# Shaping a minibinder against a terminase

The starting design is an 88-residue helical minibinder, modelled against a metagenomic terminase sequence that may represent a single domain.

Target: MKFKLNEIRLATEGLSEILQKELPVKTAYWLARFLSKVEAENASMEKARMNLIKKHAKKDKEGNPVFILDKDGKSTSQYDIPDMEAFQNEFIELTNEEVEIDFKPIKLEQLGDINLKPIILAKLGKIIEE

Starting design: GPSPEAREAAAFWLQFVLLLRILRLALARQAGEESPEAFRERRRLRELLSEIDRGDDGPEFEAFFSRHLFAASPEDAFRALREFRRRA

The two are predicted to dock like this:
């Protein structure tokens, strides 16, 4: 299935609510598989973010990215990015990527006998089918 | 400061990281494997997520995001958020 990253975020919000209740063991196992695949995609996105930072960050004379200094001359945890607009535009594009996740939707009945608010079901989106 | 779109993208990045960690801990709880330390971490992460999800556009939160949008790691951003949260 193809997911926009925001669709995955909403689904994980919905999952965080239903996982406060006890689920059938097979359903929890299937959700763990989904989470593992999403974690792998997040790791790939984090690598892409770091490459983007390395591309845009100011470098010292040894070619290493540098942090912004505070008023006392101490390093912050923020990279010094001279062309912030260019970085921001590319970062926005990164967060708009679609990803392919090999996952078969869970049938609503597989959640067991739990009560779900309509908003939670909507957040789960296409990872749940009727 | 960053554009509204860039702030949304950074909020998304941090929210996604937090949600994945919360879900991993919640699945461990479903399996009966949640230690006291894991329970406290899950609660802490949900509190951080709530602060980001609130979409608090107040000047202090906006200043926080402007300073930490491009942290070296999610851990650096979370540390800064926790320090921001402790302020009276």
């Amino acid at each position: 299935m193809k997911f926009k990253l925001n669709e995955i975020r909403l689904a994980t919000e919905g999952l965080s609510e239903i996982l406060q209740k006890e689920l059938p063991v097979k359903t929890a196992y299937w959700l763990a598989r989904f989470l593992s695949k999403v974690e792998a995609e997040n790791a790939s996105m984090e690598k892409a973010r770091m490459n983007l930072i390395k591309k845009h960050a100011k470098k010292d004379k040894e070619g290493n990215p540098v942090f912004i200094l505070d008023k006392d001359g101490k390093s912050t945890s923020q990279y010094d990015i001279p062309d912030m607009e260019a970085f921001q535009n590319e970062f926005i594009e990164l967060t708009n990527e679609e990803v392919e996740i090999d996952f078969k939707p869970i049938k609503l009945e597989q959640l067991g006998d739990i009560n779900l608010k309509p908003i939670i079901l909507a957040k789960l989106g296409k990872i749940i089918e009727e | 400061g960053p554009s509204p779109e860039a702030r949304e993208a950074a909020a998304f990045w941090l929210q996604f990281v937090l949600l994945l960690r919360i879900l991993r801990l919640a699945l461990a709880r479903q399996a009966g494997e949640e230690s006291p330390e894991a329970f406290r971490e899950r609660r802490r992460l949900r509190e951080l997520l709530s602060e980001i999800d609130r979409g608090d556009d107040g000047p202090e939160f906006e200043a926080f995001f402007s300073r930490h949008l491009f942290a070296a790691s999610p851990e650096d951003a979370f540390r800064a958020l926790r320090e921001f949260r402790r302020r009276a």

The binder's first helix lies across the target's helices, presenting Phe12, Trp13, Phe16, Leu20, Leu23 and Leu27. Its third helix and the following loop meet the target around Ser77 to Ile81. All structures and binding effects described here come from prediction, not laboratory measurement.

Each step applies mutations to the binder that is the running best, which stays in place unless a variant improves on it.

## The first helix and position 70

The first step changes alanine 6 to glycine, leucine 23 to tyrosine and alanine 72 to aspartate. Under these mutations, the interface is predicted to become far weaker. Ala6 originally touches target Ile92, Leu23 meets target Leu15 and Leu35, and Ala72 meets target Phe67. The variant has no reliable placement. Helix flexibility, crowding or a poorly solvated charge could each contribute.

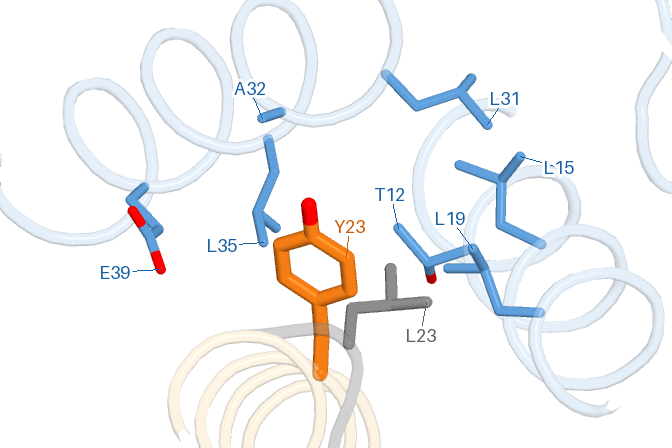
Leucine 23 to tyrosine on the earlier pose, with the old side chain gray, the new orange, and target residues including Leu15 and Leu35 blue. Each close-up shows one of several predicted models, with close polar atoms joined by dashes; the discussion ignores those that don't recur across predictions.

Next come leucine 20 to phenylalanine, leucine 27 to histidine and arginine 29 to isoleucine. This variant is expected to lose much of its affinity. Both leucines lie against target Leu35, and Arg29 hydrogen-bonds to the target backbone. No dependable complex emerges, perhaps because rigid rings fit this surface poorly.

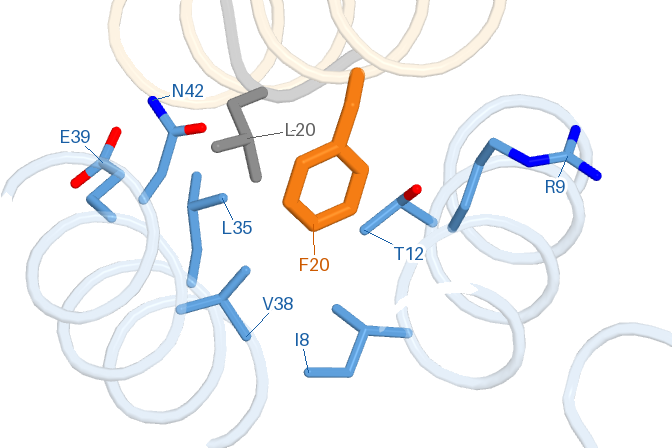
Leucine 20 to phenylalanine on the earlier pose, near target Leu35, Val38 and Asn42.

The binder bearing glutamine 30 to arginine and phenylalanine 70 to alanine is predicted to engage far less tightly than the running best. Gln30 bonds to the backbone of target Leu19, Lys21 and Leu23, while Phe70 covers target Ile81, Met84 and Phe87. The variant's placement is too uncertain to reveal a cause.

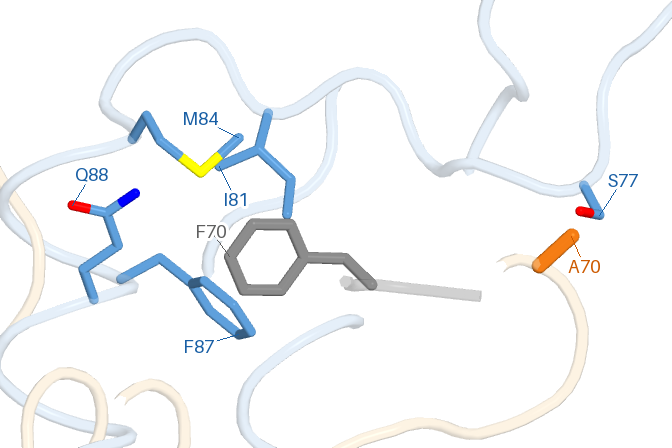
Phenylalanine 70 to alanine on the earlier pose, near target Ile81, Met84 and Phe87.

If the binder undergoes glutamine 15 to serine and phenylalanine 70 to serine, its complex is predicted to form more readily. Ser15 hydrogen-bonds to target Arg9, which glutamine only grazed. Ser70 keeps contact with target Ile81 and pairs backbones with target Tyr79, while binder Leu69 gains target Phe87 and Arg49. A smaller residue may let this segment settle closer. Both mutations carry forward.

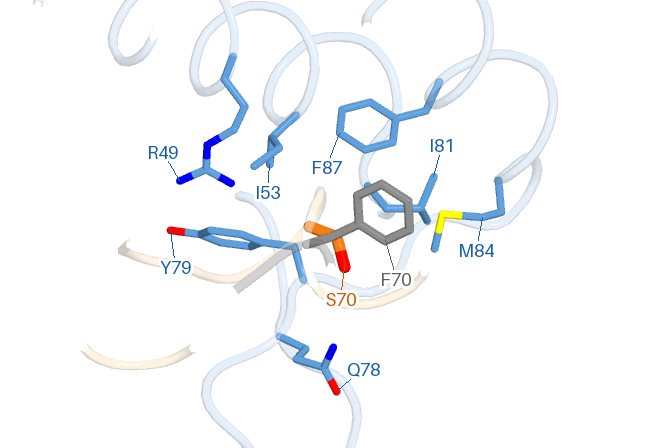
Phenylalanine 70 to serine, near target Tyr79, Ile81 and Phe87.

With leucine 19 to valine and histidine 68 to glutamine, the binder is expected to stick better than the running best. Position 19 trades contact with target Glu13 for Thr12, and position 68 loses its hydrogen bond to target Gln78. These contacts do not explain the gain, but both mutations are kept.

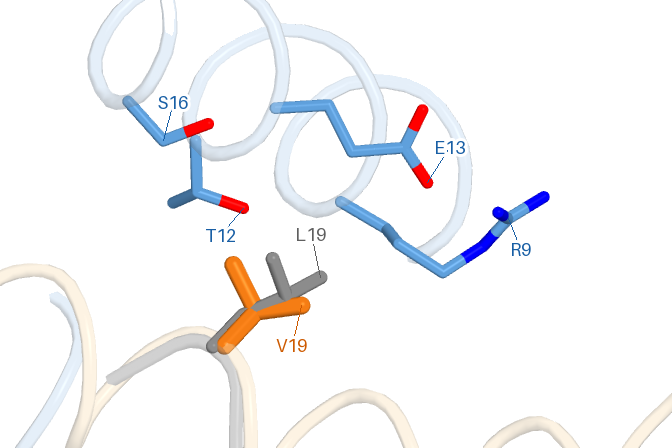
Leucine 19 to valine, near target Thr12 and Glu13.

The complex with glutamine 30 to arginine and serine 70 to alanine is predicted to bind about as tightly as the running best, which stays. Arg30 retains backbone bonds to target Lys21 and Leu23, and Ala70 reproduces serine's contacts, suggesting the hydroxyl is dispensable. The same pair fared badly in the starting design, so its effect apparently depends on the surrounding sequence.

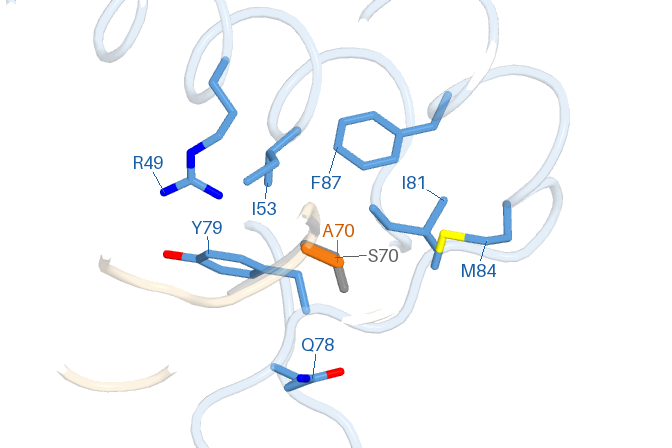
Serine 70 to alanine, near target Tyr79 and Ile81.

## Around the loop after the third helix

Under leucine 69 to phenylalanine and proline 74 to isoleucine, the modelled interface becomes far weaker. Leu69 sits against target Phe87 and Phe91, and Pro74 against target Glu46. The variant cannot be placed with confidence. The ring may crowd its aromatic neighbours, or the segment may need proline's rigidity.

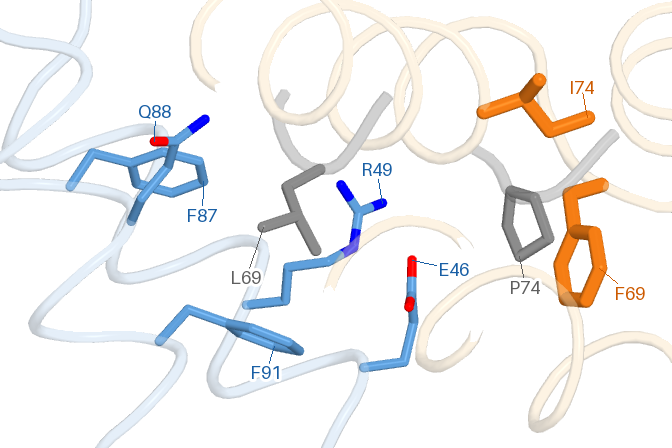
Leucine 69 to phenylalanine and proline 74 to isoleucine on the earlier pose, near target Glu46, Phe87 and Phe91.

The arginine 29 to glutamine and alanine 71 to lysine variant is predicted to lose affinity sharply. Arg29 bonds to the backbone of target Leu19, and Ala71's backbone bonds to target Arg49. No convincing arrangement remains. Lysine's positive charge could be unwelcome near that arginine.

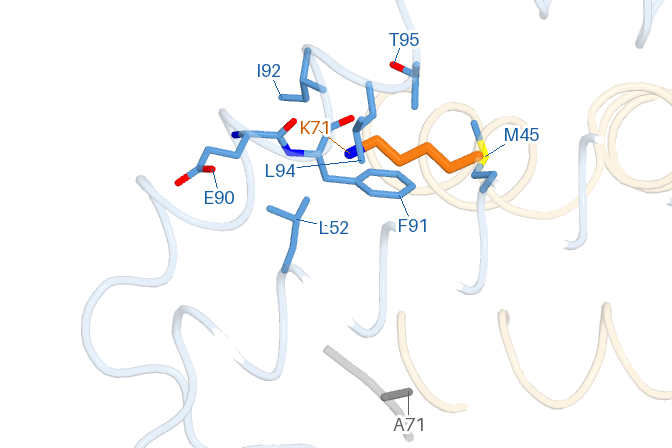
Alanine 71 to lysine on the earlier pose, with target Met45, Leu52 and Phe91.

The binder bearing alanine 71 to glutamate and proline 74 to histidine is expected to engage far less tightly. Glu71 keeps the bond to target Arg49 and adds one to target Ser77, while His74's backbone bonds to target Glu46. However, the binder shifts, and its Trp13 loses a hydrogen bond to that same glutamate. The local gains seem to cost the wider fit.

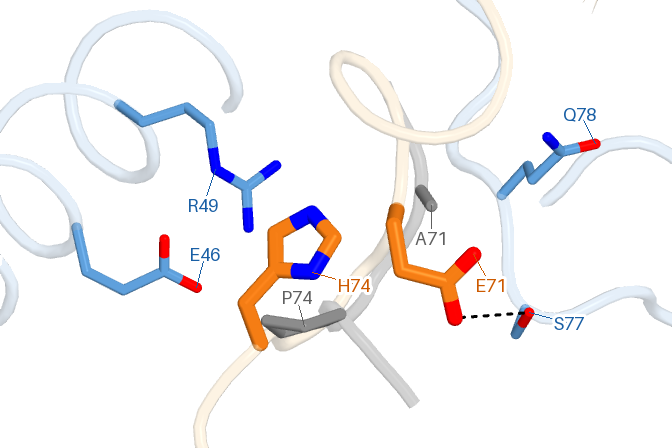
Alanine 71 to glutamate and proline 74 to histidine, near target Glu46, Arg49 and Ser77.

## Along the two contact surfaces

If the binder undergoes phenylalanine 12 to leucine, arginine 24 to phenylalanine and glutamine 30 to glutamate, its modelled complex forms far less readily. Leu12 loses target Met45 and Thr95. Phe24 forfeits a salt bridge with target Glu39 and a hydrogen bond to target Ser36. Glu30 loses glutamine's backbone bonds, plausibly because a carboxylate cannot donate them.

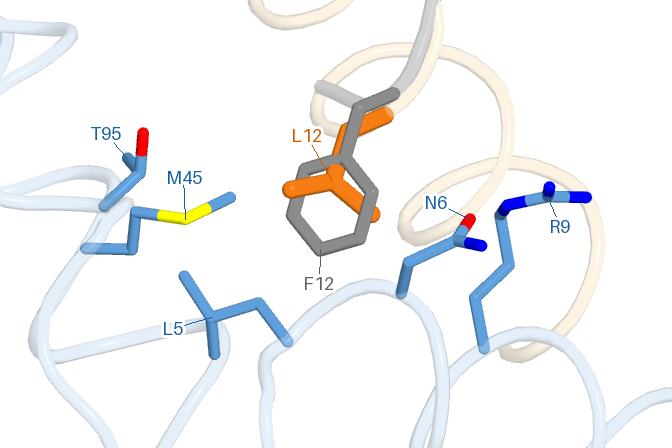
Phenylalanine 12 to leucine, near target Leu5, Met45 and Thr95.

With leucine 20 to phenylalanine, arginine 24 to phenylalanine and arginine 29 to glutamine, the binder is predicted to stick far worse. Leu20 fits among target Thr12, Val38 and Asn42, beside the Arg24 salt bridge. No trustworthy complex forms. Each mutation has appeared in another weakened variant, but none is isolated.

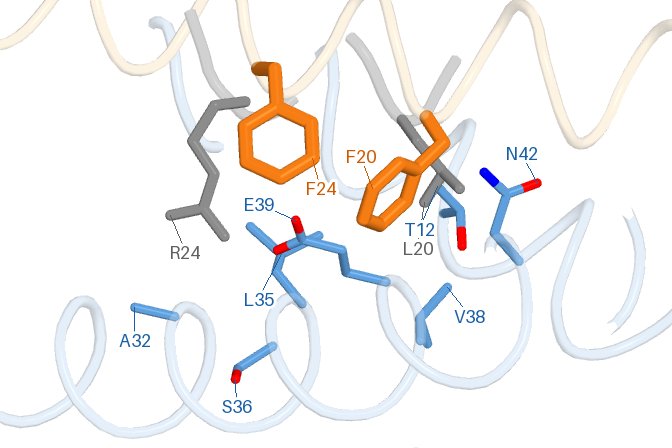
Leucine 20 and arginine 24 to phenylalanine, near target Val38, Glu39 and Asn42.

The complex with arginine 67 to tyrosine and leucine 69 to glutamine is expected to bind far less tightly. Arg67 only brushes target Gln78 and Gln88, whereas Leu69 occupies the aromatic patch of target Phe87 and Phe91. The variant's position is unresolved, and a polar amide in that patch is a plausible cause.

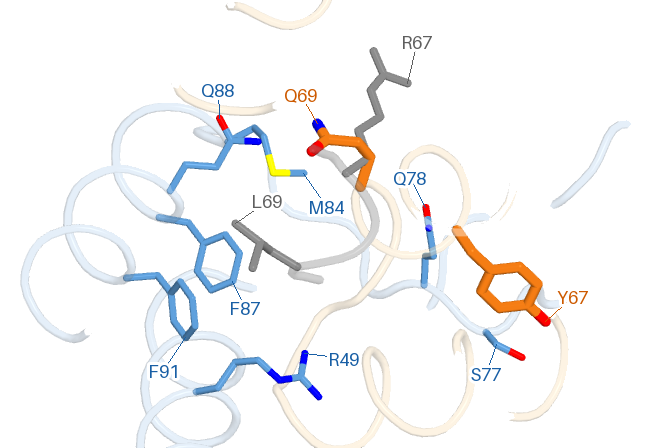
Arginine 67 to tyrosine and leucine 69 to glutamine on the earlier pose, near target Gln78, Phe87 and Phe91.

Under phenylalanine 12 to leucine, leucine 20 to methionine and leucine 23 to alanine, the predicted interface becomes stronger. Leu12 now retains target Thr95, flexible Met20 lies against target Val38, Glu39 and Asn42, and Ala23 touches target Ser16 and Leu35. Binder Val19 and Ile22 gain target Arg9 and Ser16, respectively, suggesting that reduced bulk seats the helix more snugly. All three mutations carry forward, so Leu12 is tolerable in this company.

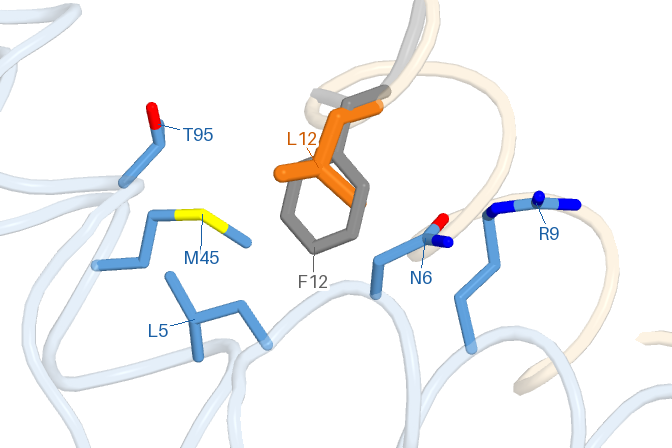
Phenylalanine 12 to leucine, near target Leu5, Arg9 and Thr95.

The phenylalanine 16 to glutamate and proline 74 to tyrosine variant is predicted to lose much affinity. Phe16 nestles among target Ile8, Val38 and Met45, and Pro74 touches target Glu46. The model finds no secure placement. Burying a charge in place of that ring is probably costly, although proline is also lost.

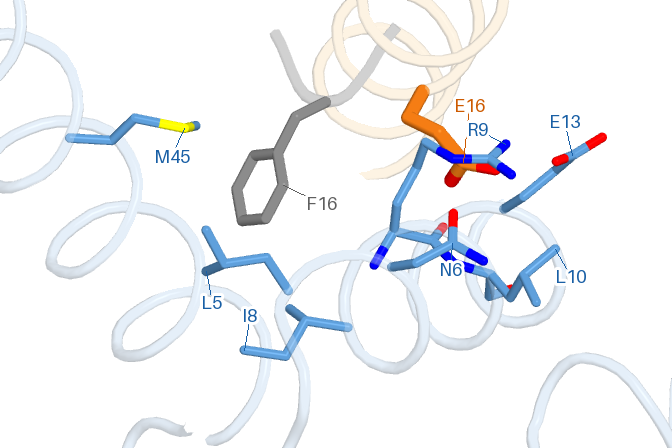
Phenylalanine 16 to glutamate on the earlier pose, with target Ile8, Arg9 and Met45.

## The rim and the third helix

The binder bearing serine 15 to phenylalanine and arginine 46 to valine is expected to engage less tightly. Phe15, like serine in the running best, scarcely reaches target Arg9. Val46 loses arginine's salt bridge with target Glu17, which likely outweighs the nonpolar contacts gained elsewhere.

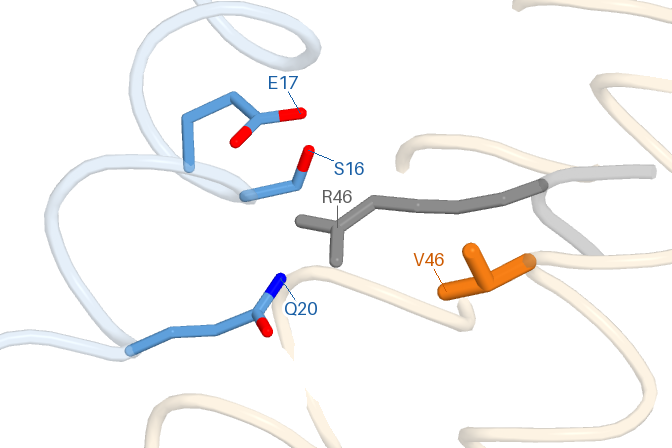
Arginine 46 to valine, near target Ser16, Glu17 and Gln20.

If the binder undergoes glutamine 30 to glutamate and glutamine 68 to glutamate, its complex is predicted to form far less readily. In the running best, Gln30 bonds to the backbone of target Leu19 and Lys21, and Gln68 to target Gln78. Neither glutamate holds a steady contact, and the binder shifts. Losing hydrogen-bond donors again seems harmful.

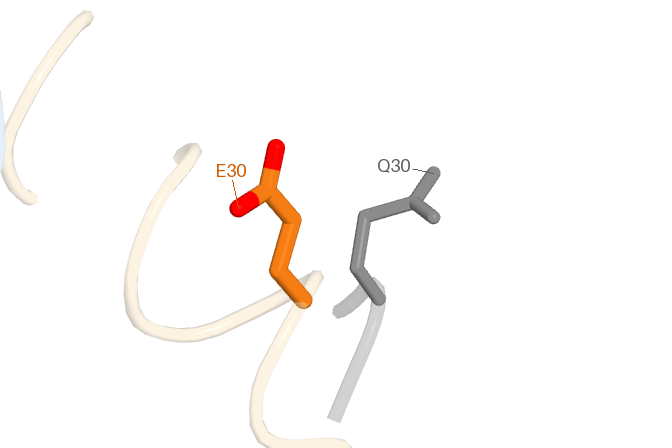
Glutamine 30 to glutamate, with the old binder laid onto the new pose and no target residue close enough to draw.

With valine 17 to glutamine, arginine 67 to glycine and leucine 69 to alanine, the binder is expected to stick far worse. Val17 and Arg67 make only glancing contacts, and the variant has no credible placement. Alanine may underfill the patch at target Phe87 and Phe91, while glycine may loosen the helix.

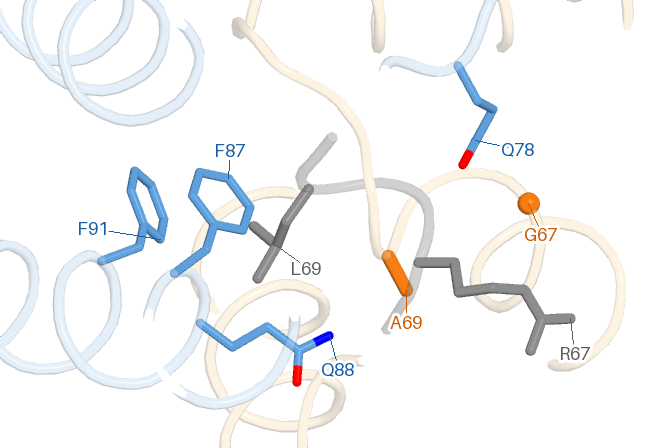
Arginine 67 to glycine and leucine 69 to alanine on the earlier pose, near target Gln78, Phe87 and Phe91.

The complex with glutamate 5 to isoleucine, arginine 42 to proline and arginine 67 to lysine is predicted to bind far less tightly. Glu5 touches target Ile92, Arg42 hydrogen-bonds to target Gln20, and Arg67 stays peripheral. The variant's placement is uncertain, possibly because proline disrupts the binder's second helix.

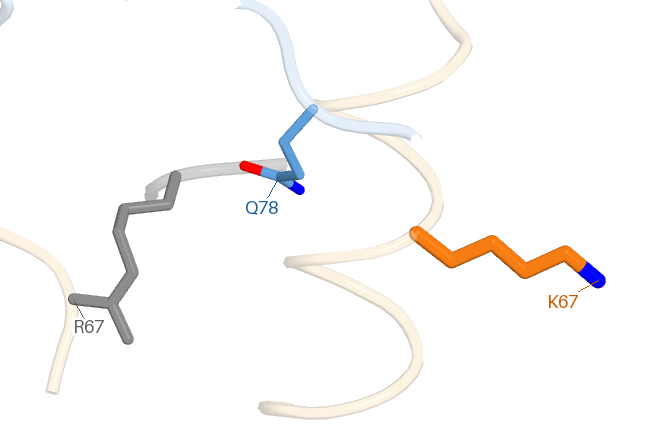
Arginine 67 to lysine on the earlier pose, near target Gln78.

## The assembled interface

The best design carries Leu12, Ser15, Val19, Met20, Ala23, Gln68 and Ser70. It is predicted to bind far better than the start, with a confidently modelled interface.

Final design: GPSPEAREAAALWLSFVLVMRIARLALARQAGEESPEAFRERRRLRELLSEIDRGDDGPEFEAFFSRQLSAASPEDAFRALREFRRRA

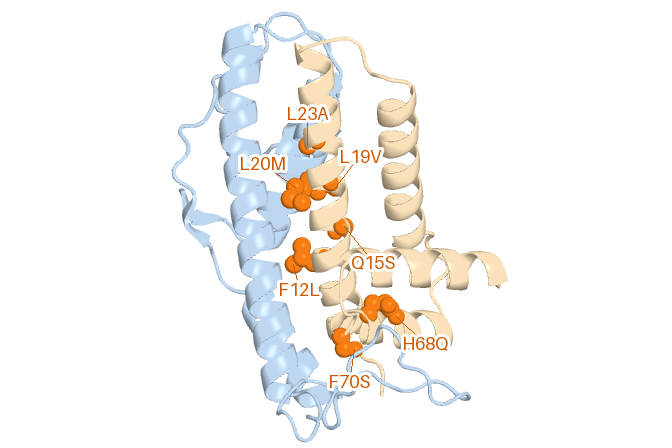
The final complex, with the target pale blue, the binder pale orange and side chains that differ from the start as orange spheres.

The predictions favor a nonpolar face on the binder's first helix, with aromatic Trp13 and Phe16 flanked by aliphatic residues at 12, 19, 20, 23 and 27. At the second surface, they favor Leu69 against target Phe87 and Phe91, a small residue at 70 for backbone pairing with target Tyr79, and retention of Ala71, Ala72 and Pro74. Around the rim, they favor Arg24 and Arg46 opposite target Glu39 and Glu17, and a hydrogen-bond donor at 30.

They disfavor variants with rings at binder positions 20, 23 or 24, acidic residues at 16 or 30, replacements for Leu69, or proline within the second helix. Because mutations always arrive in groups here, these single-position preferences remain inferences.